The target is a DUF732 domain-containing protein from Nocardioides.

Target sequence: MPRTVLAVPLLALLLTGCSGDSATPGSSGATRSSDASAAPEVRAGLAALYAGDRPGEEDTRNGECFADALLDRVSTAELEEAGVVVGGQVAATSPELEPDLAETWVDAMFSCMDFVEESARAQVAFTKGAVDWREYAACLRAELDEDAVRAAVVGMLSGDWRTPEVAALTDAQAECSAQADPR

Starting minibinder sequence: MVVEKLFKLLSFKEKRIFIIFGPAFVENYVKYVEENGVDLEDEEGFKKFGKSFEEFYDEEFNN

This is the structural model for those sequences.
Amino acid sequence: MPRTVLAVPLLALLLTGCSGDSATPGSSGATRSSDASAAPEVRAGLAALYAGDRPGEEDTRNGECFADALLDRVSTAELEEAGVVVGGQVAATSPELEPDLAETWVDAMFSCMDFVEESARAQVAFTKGAVDWREYAACLRAELDEDAVRAAVVGMLSGDWRTPEVAALTDAQAECSAQADPR
Amino acid sequence: MVVEKLFKLLSFKEKRIFIIFGPAFVENYVKYVEENGVDLEDEEGFKKFGKSFEEFYDEEFNN
Repeated sequence: MPRTVLAVPLLALLLTGCSGDSATPGSSGATRSSDASAAPEVRAGLAALYAGDRPGEEDTRNGECFADALLDRVSTAELEEAGVVVGGQVAATSPELEPDLAETWVDAMFSCMDFVEESARAQVAFTKGAVDWREYAACLRAELDEDAVRAAVVGMLSGDWRTPEVAALTDAQAECSAQADPR
Repeated sequence: MVVEKLFKLLSFKEKRIFIIFGPAFVENYVKYVEENGVDLEDEEGFKKFGKSFEEFYDEEFNN
């Protein structure tokens, strides 16, 4: 539906305060709201950023959850300022985030996953079934509250690794893995 | 630290794997990379190395 439709108001279903001018929209028409044209591509790009190059079905669903959760919390303009979106598309890289954006990013991540359960599944996989995931999960929950985990991940994503929270998370993961491993 | 340097080079999915698995698995990858003669301080050399953290994870976990 290219830009040639700048004079096609019908579609101009009325996105903005200008009513139905020939809705001089575009296809790729430059007059189309950047929010409208960026949101689908940005959402898809954020989902792909989360899901990775070779996602399974669960990765794909969780990526879509993440994209929606993040876009509910930040604007595309904020993502552009951070370098997450460049030229209307999500960059393939993962930039170091300013602390405030990192907090929002982590809120979005954790709205779509249970960190303790994911970490427990990871320990079972890493130890080829030796770790008891219920013991590991219980150990982590006893050592860390949700705010501590969130603060640690915020630190990692924003480049602030020398915090008590980062140390607490990594120490708890190691300690709980050892405690839950009967070997 | 080498671990902080590695983290900066990771995709977001790889950062999630890093965070979820914790230090023991990450140290295995760092050791693997260093044993193959790759200096994590050399970003361009690391990018050319060819086995990403995600690929290492897939081989350890999904083989």

All structures and effects on binding described here are computed predictions, not measurements.

## Variant 1

Does K8R+F18I tend to improve or spoil predicted binding?

Result: It seems to do neither, so the starting design remains the baseline. Binder F18 rests against target W161, which the smaller isoleucine only grazes. Position 8 loses a marginal contact with target E96.

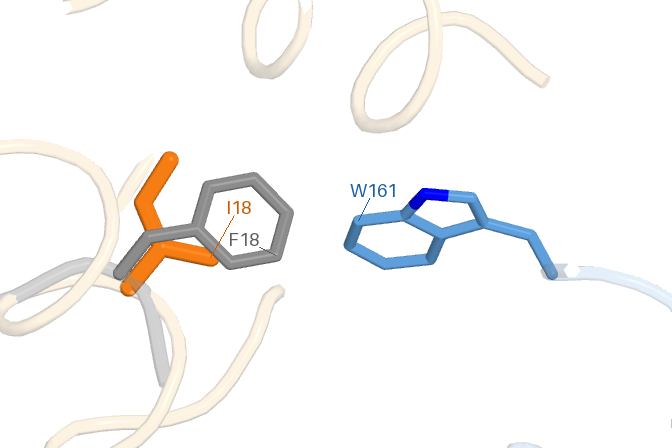
F18I beside target W161, with the old side chain gray, the new one orange and the target residue blue. In every panel, a dashed line is a polar contact in that particular model; only those that persist from model to model count as bonds in the text.

## Variant 2

Does A24M+E54F+F61L push predicted affinity up or down?

Result: Up, and this becomes the baseline. The longer binder M24 reaches target Q123 as well as F126. Binder L61 adds target R121 and A122 to its contact with A125, while binder F54 has no stable partner. Broader packing may help, but no mutation can be credited alone.

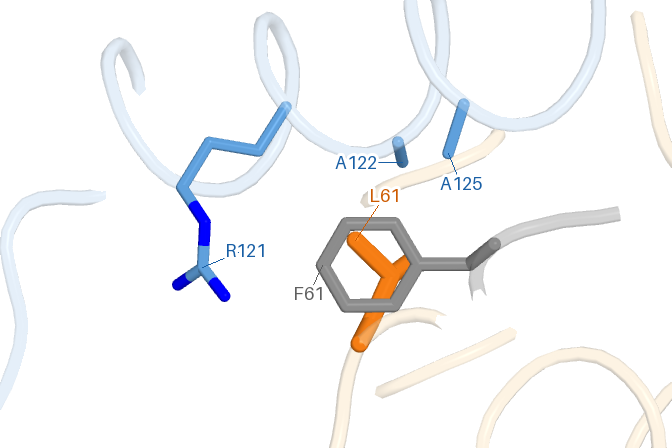
F61L near target R121, A122 and A125, with the old binder overlaid on the new pose.

## Variant 3

How does N28A+S52L+L61F stack up against the baseline on modelled binding?

Result: Ahead of it, and all three mutations carry forward. Binder position 28 still meets target F126, position 52 stays off the interface, and the restored F61 keeps target R121 and A125 but loses A122. These contacts do not explain the gain.

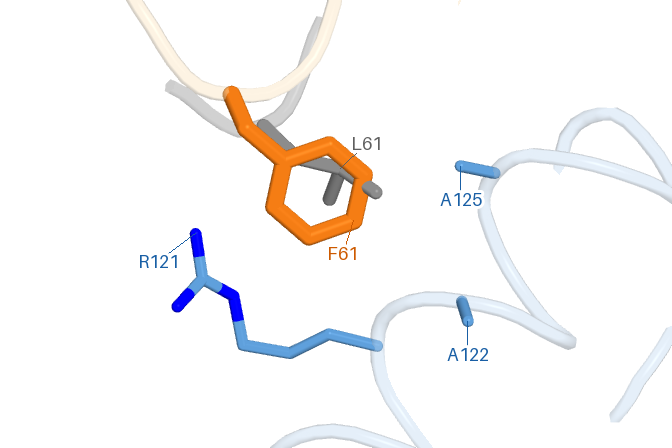
L61F beside target R121, A122 and A125.

## Variant 4

Is I20V+M24L+F61I predicted to be beneficial, detrimental or neutral?

Result: Strongly detrimental, so the baseline stays. Valine, one carbon shorter than binder I20, no longer reaches target A122, and binder I61 loses target A125. Binder L24 keeps methionine's partners. Thinner packing along this target helix is a plausible cause.

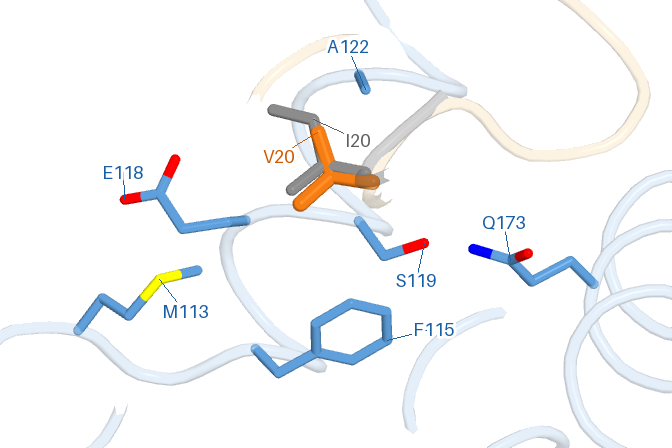
I20V among target F115, E118, S119 and A122.

## Variant 5

Does I20V+F21Y+M24A weaken the modelled interaction?

Result: Yes, it weakens it, and the baseline is kept. Binder V20 again loses target A122, and binder A24 gives up target Q123. Tyrosine at 21 retains phenylalanine's contacts, so any cost of its added hydroxyl is unclear.

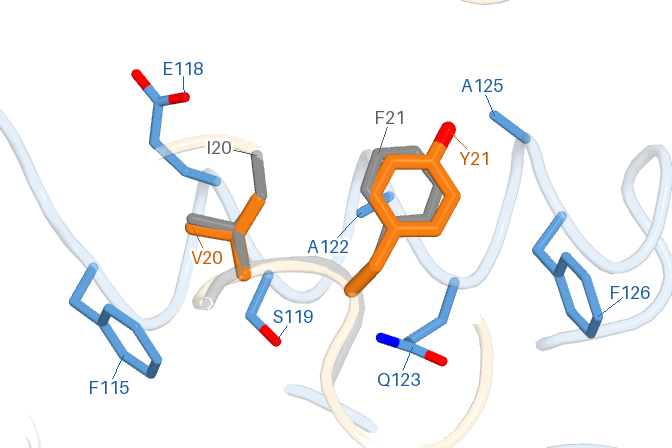
I20V+F21Y near target F115, A122, Q123 and F126.

## Variant 6

Is P23L+V26N expected to improve or spoil binding?

Result: To spoil it badly, so neither mutation is kept. Binder P23, at the start of helix 3, fits against target T170, Q173 and A174. Leucine meets target F126 instead, and the binder shifts. Proline's compact, rigid ring may suit this spot, though V26N, away from the target, could also disturb the fold.

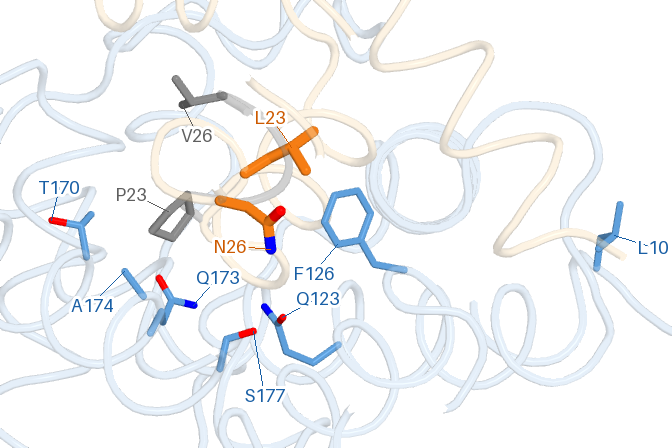
P23L+V26N with target F126, T170, Q173 and A174.

## Variant 7

Which way does I20H+G22F+V30T move computed affinity?

Result: Sharply down, leaving the baseline unchanged. Binder H20 hydrogen-bonds to target E118 but puts a polar ring beside F115. Binder F22 reaches target W161 and T170, yet replaces a loop glycine whose flexibility the turn may need. Binder position 30 stays out of contact. Added contacts do not guarantee a better design.

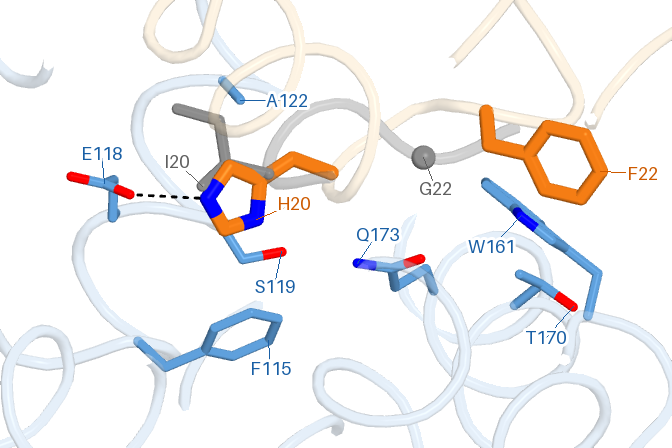
I20H+G22F near target F115, E118, W161 and T170.

## Variant 8

How does V3I+I20A+F21Y compare with the baseline on predicted binding?

Result: Behind it, so it is set aside. Alanine at binder position 20 loses target F115 and A122, probably leaving that space underfilled. Binder position 3 also loses target W161, while binder Y21 adds packing against target Q123.

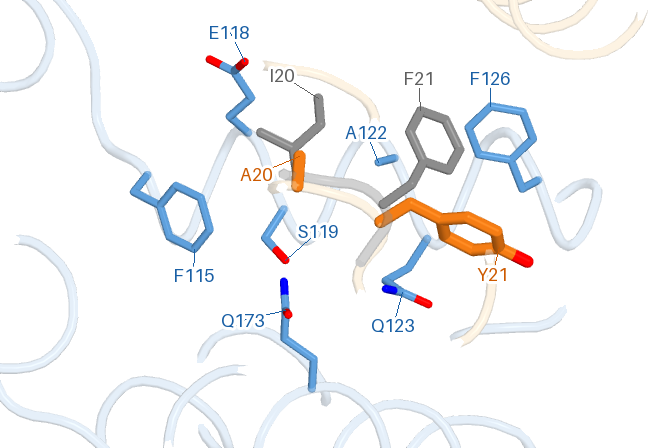
I20A+F21Y among target F115, A122, Q123 and F126.

## Variant 9

Which label fits the prediction for F21Y+F61L+N62K: beneficial, detrimental or neutral?

Result: Detrimental by a wide margin, and the baseline holds. Binder N62 hydrogen-bonds to the backbone of target G56, a link lysine loses. Binder L61 trades target A125 for A122, and binder Y21 keeps the old contacts. The lost bond may matter, but its effect is not isolated.

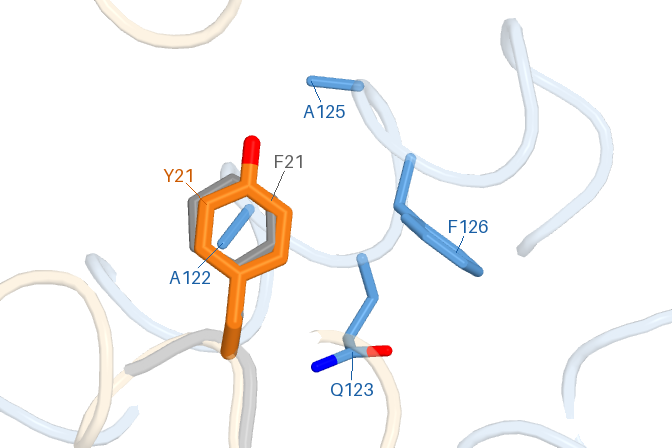
F21Y beside target A122, Q123, A125 and F126.

## Variant 10

Does V30L+F54E weaken the predicted interaction?

Result: No, it tightens, and this becomes the baseline. Binder L30 has no stable target contact, and E54 only brushes target G52 and D53. Nearby, binder K51 gains a salt bridge to target D53, and binder Y57 settles against target D59, so the benefit may be indirect.

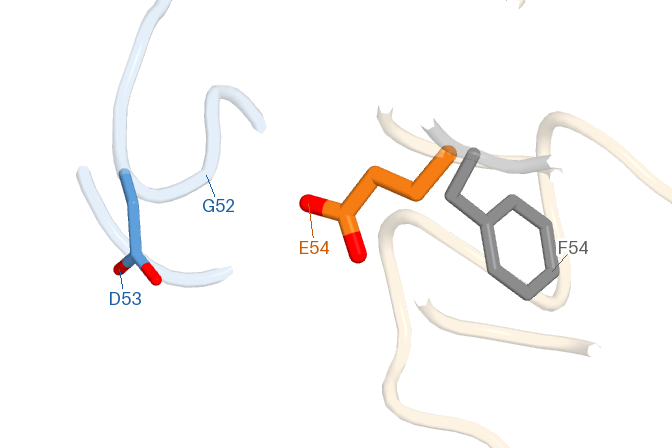
F54E near target G52 and D53.

## Variant 11

Does I20L+F21Y+P23A tend to improve or spoil modelled binding?

Result: It tends to spoil it severely, and the baseline stays. Binder A23 loses proline's contacts with target T170, Q173 and A174. Binder L20, branched differently from isoleucine, exchanges packing on target A122 for S119, while binder Y21 keeps its partners. Shape appears to matter alongside hydrophobicity.

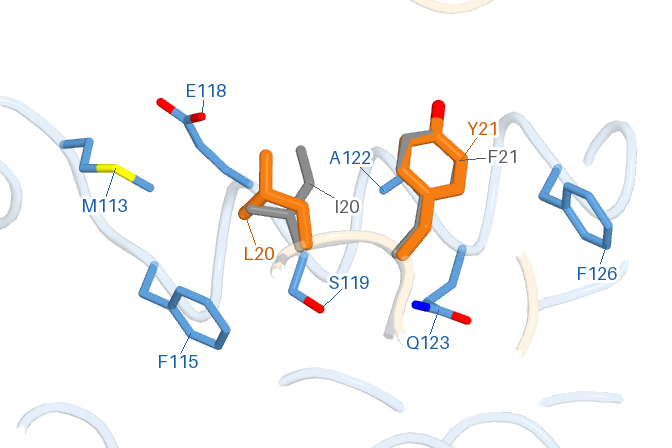
I20L+F21Y among target F115, S119, A122 and F126.

## Variant 12

Does F18L+F56L+D58E push predicted affinity up or down?

Result: Down, so none is carried forward. Binder L18 only skims target W161, and binder L56 loses target A125. Binder position 58 moves away from the like charge of target D59, but any relief seems outweighed by lost aromatic packing.

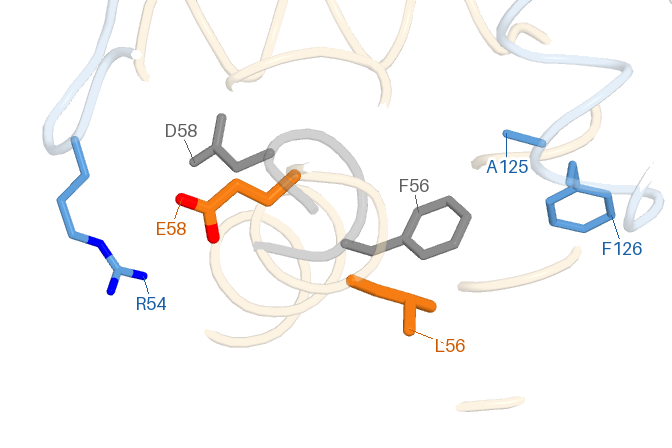
F56L+D58E with target R54, A125 and F126.

## Variant 13

How does F12I+M24L stack up against the baseline on computed binding?

Result: Roughly level, and the baseline is retained. Binder I12 keeps target L49, Y50 and W105, loses F66 and M109, and adds S94, suggesting that this pocket accepts a smaller hydrophobic group. Binder L24 preserves the contacts with target Q123 and F126.

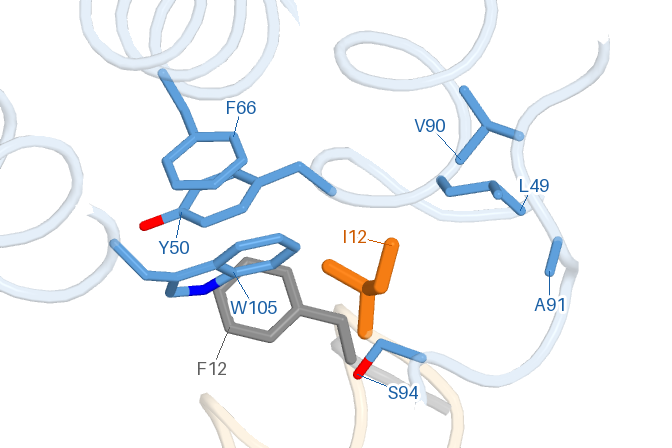
F12I among target L49, Y50, F66, S94 and W105.

## Variant 14

Is M24A+F61V beneficial, detrimental or neutral for predicted binding?

Result: About neutral, so the baseline stands. Binder A24 keeps target F126 without Q123, and binder V61 keeps target R121 without A122. Neither position seems to need a large side chain in this setting.

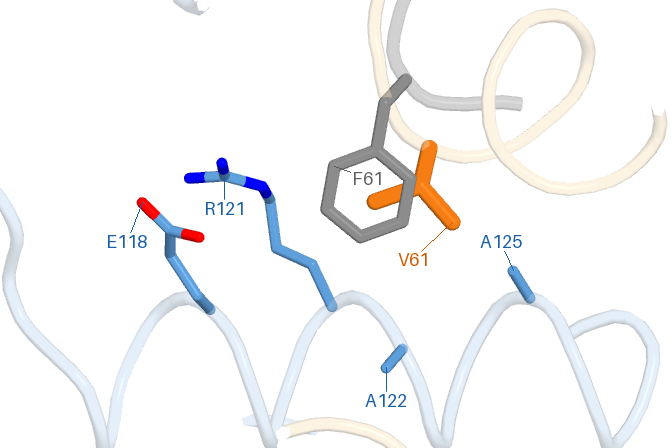
F61V near target E118, R121, A122 and A125.

## Variant 15

Does F7E+M24R+F53L weaken the modelled interaction?

Result: Yes, greatly, and the baseline is kept. Charged E7 on the binder loses the hydrophobic target residues M156 and L157, and binder positions 24 and 53 both leave target F126. Binder R24 instead bonds to target S177 and D181, close to the like charge of R183, and the binder shifts. The new polar links apparently cannot replace the lost packing.

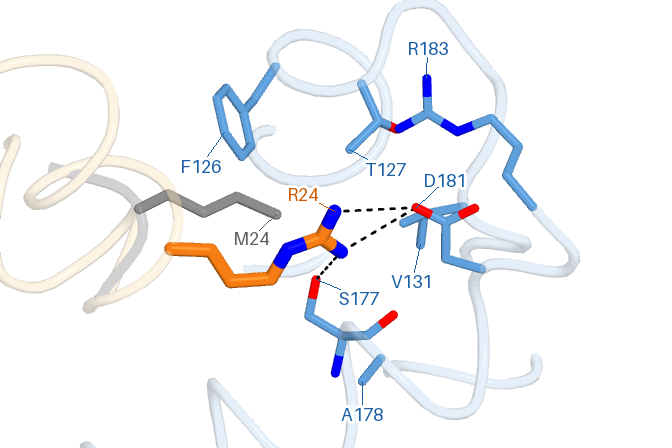
M24R with target F126, S177, D181 and R183.

## The design and its target

The best design overall is variant 10, predicted to bind far better than the start, from which it differs by A24M+N28A+V30L+S52L.

Final sequence: MVVEKLFKLLSFKEKRIFIIFGPMFVEAYLKYVEENGVDLEDEEGFKKFGKLFEEFYDEEFNN

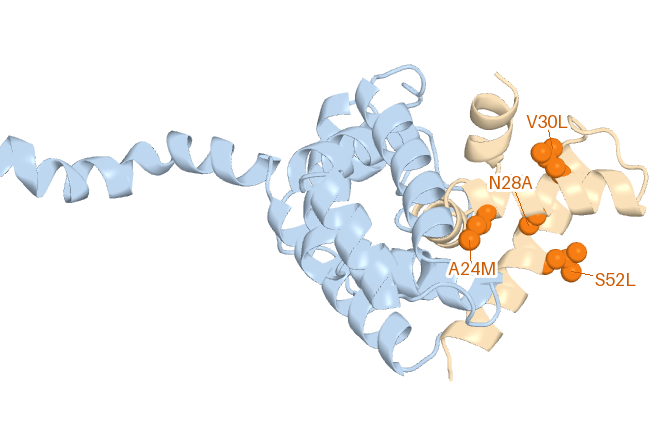
The whole final complex, with the target pale blue, the binder pale orange and side chains that differ from the start as orange spheres.

The predictions favor a hydrophobic interface centered on binder helix 2. Binder F12 occupies the pocket around target Y50 and W105, I19 meets target F115 and V153, and I20 spans target F115 to A122. Binder F21 lies against target F126, F7 and F18 flank target W161, and P23 fits beside target T170 and A174. Polar links complete the site: binder K15 to target S94, R16 to target D59, K51 to target D53, and N62 to the backbone of target G56.

On the binder, the predictions favor isoleucine at 20, glycine at 22, proline at 23 and phenylalanine at 7 and 21, while 12, 18, 24 and 61 can accept smaller nonpolar side chains in some combinations. They disfavor charge at the hydrophobic contacts, and every variant that replaces I20 or P23, or introduces Y21, falls behind. Because the mutations come in groups, these single-position preferences remain inferences.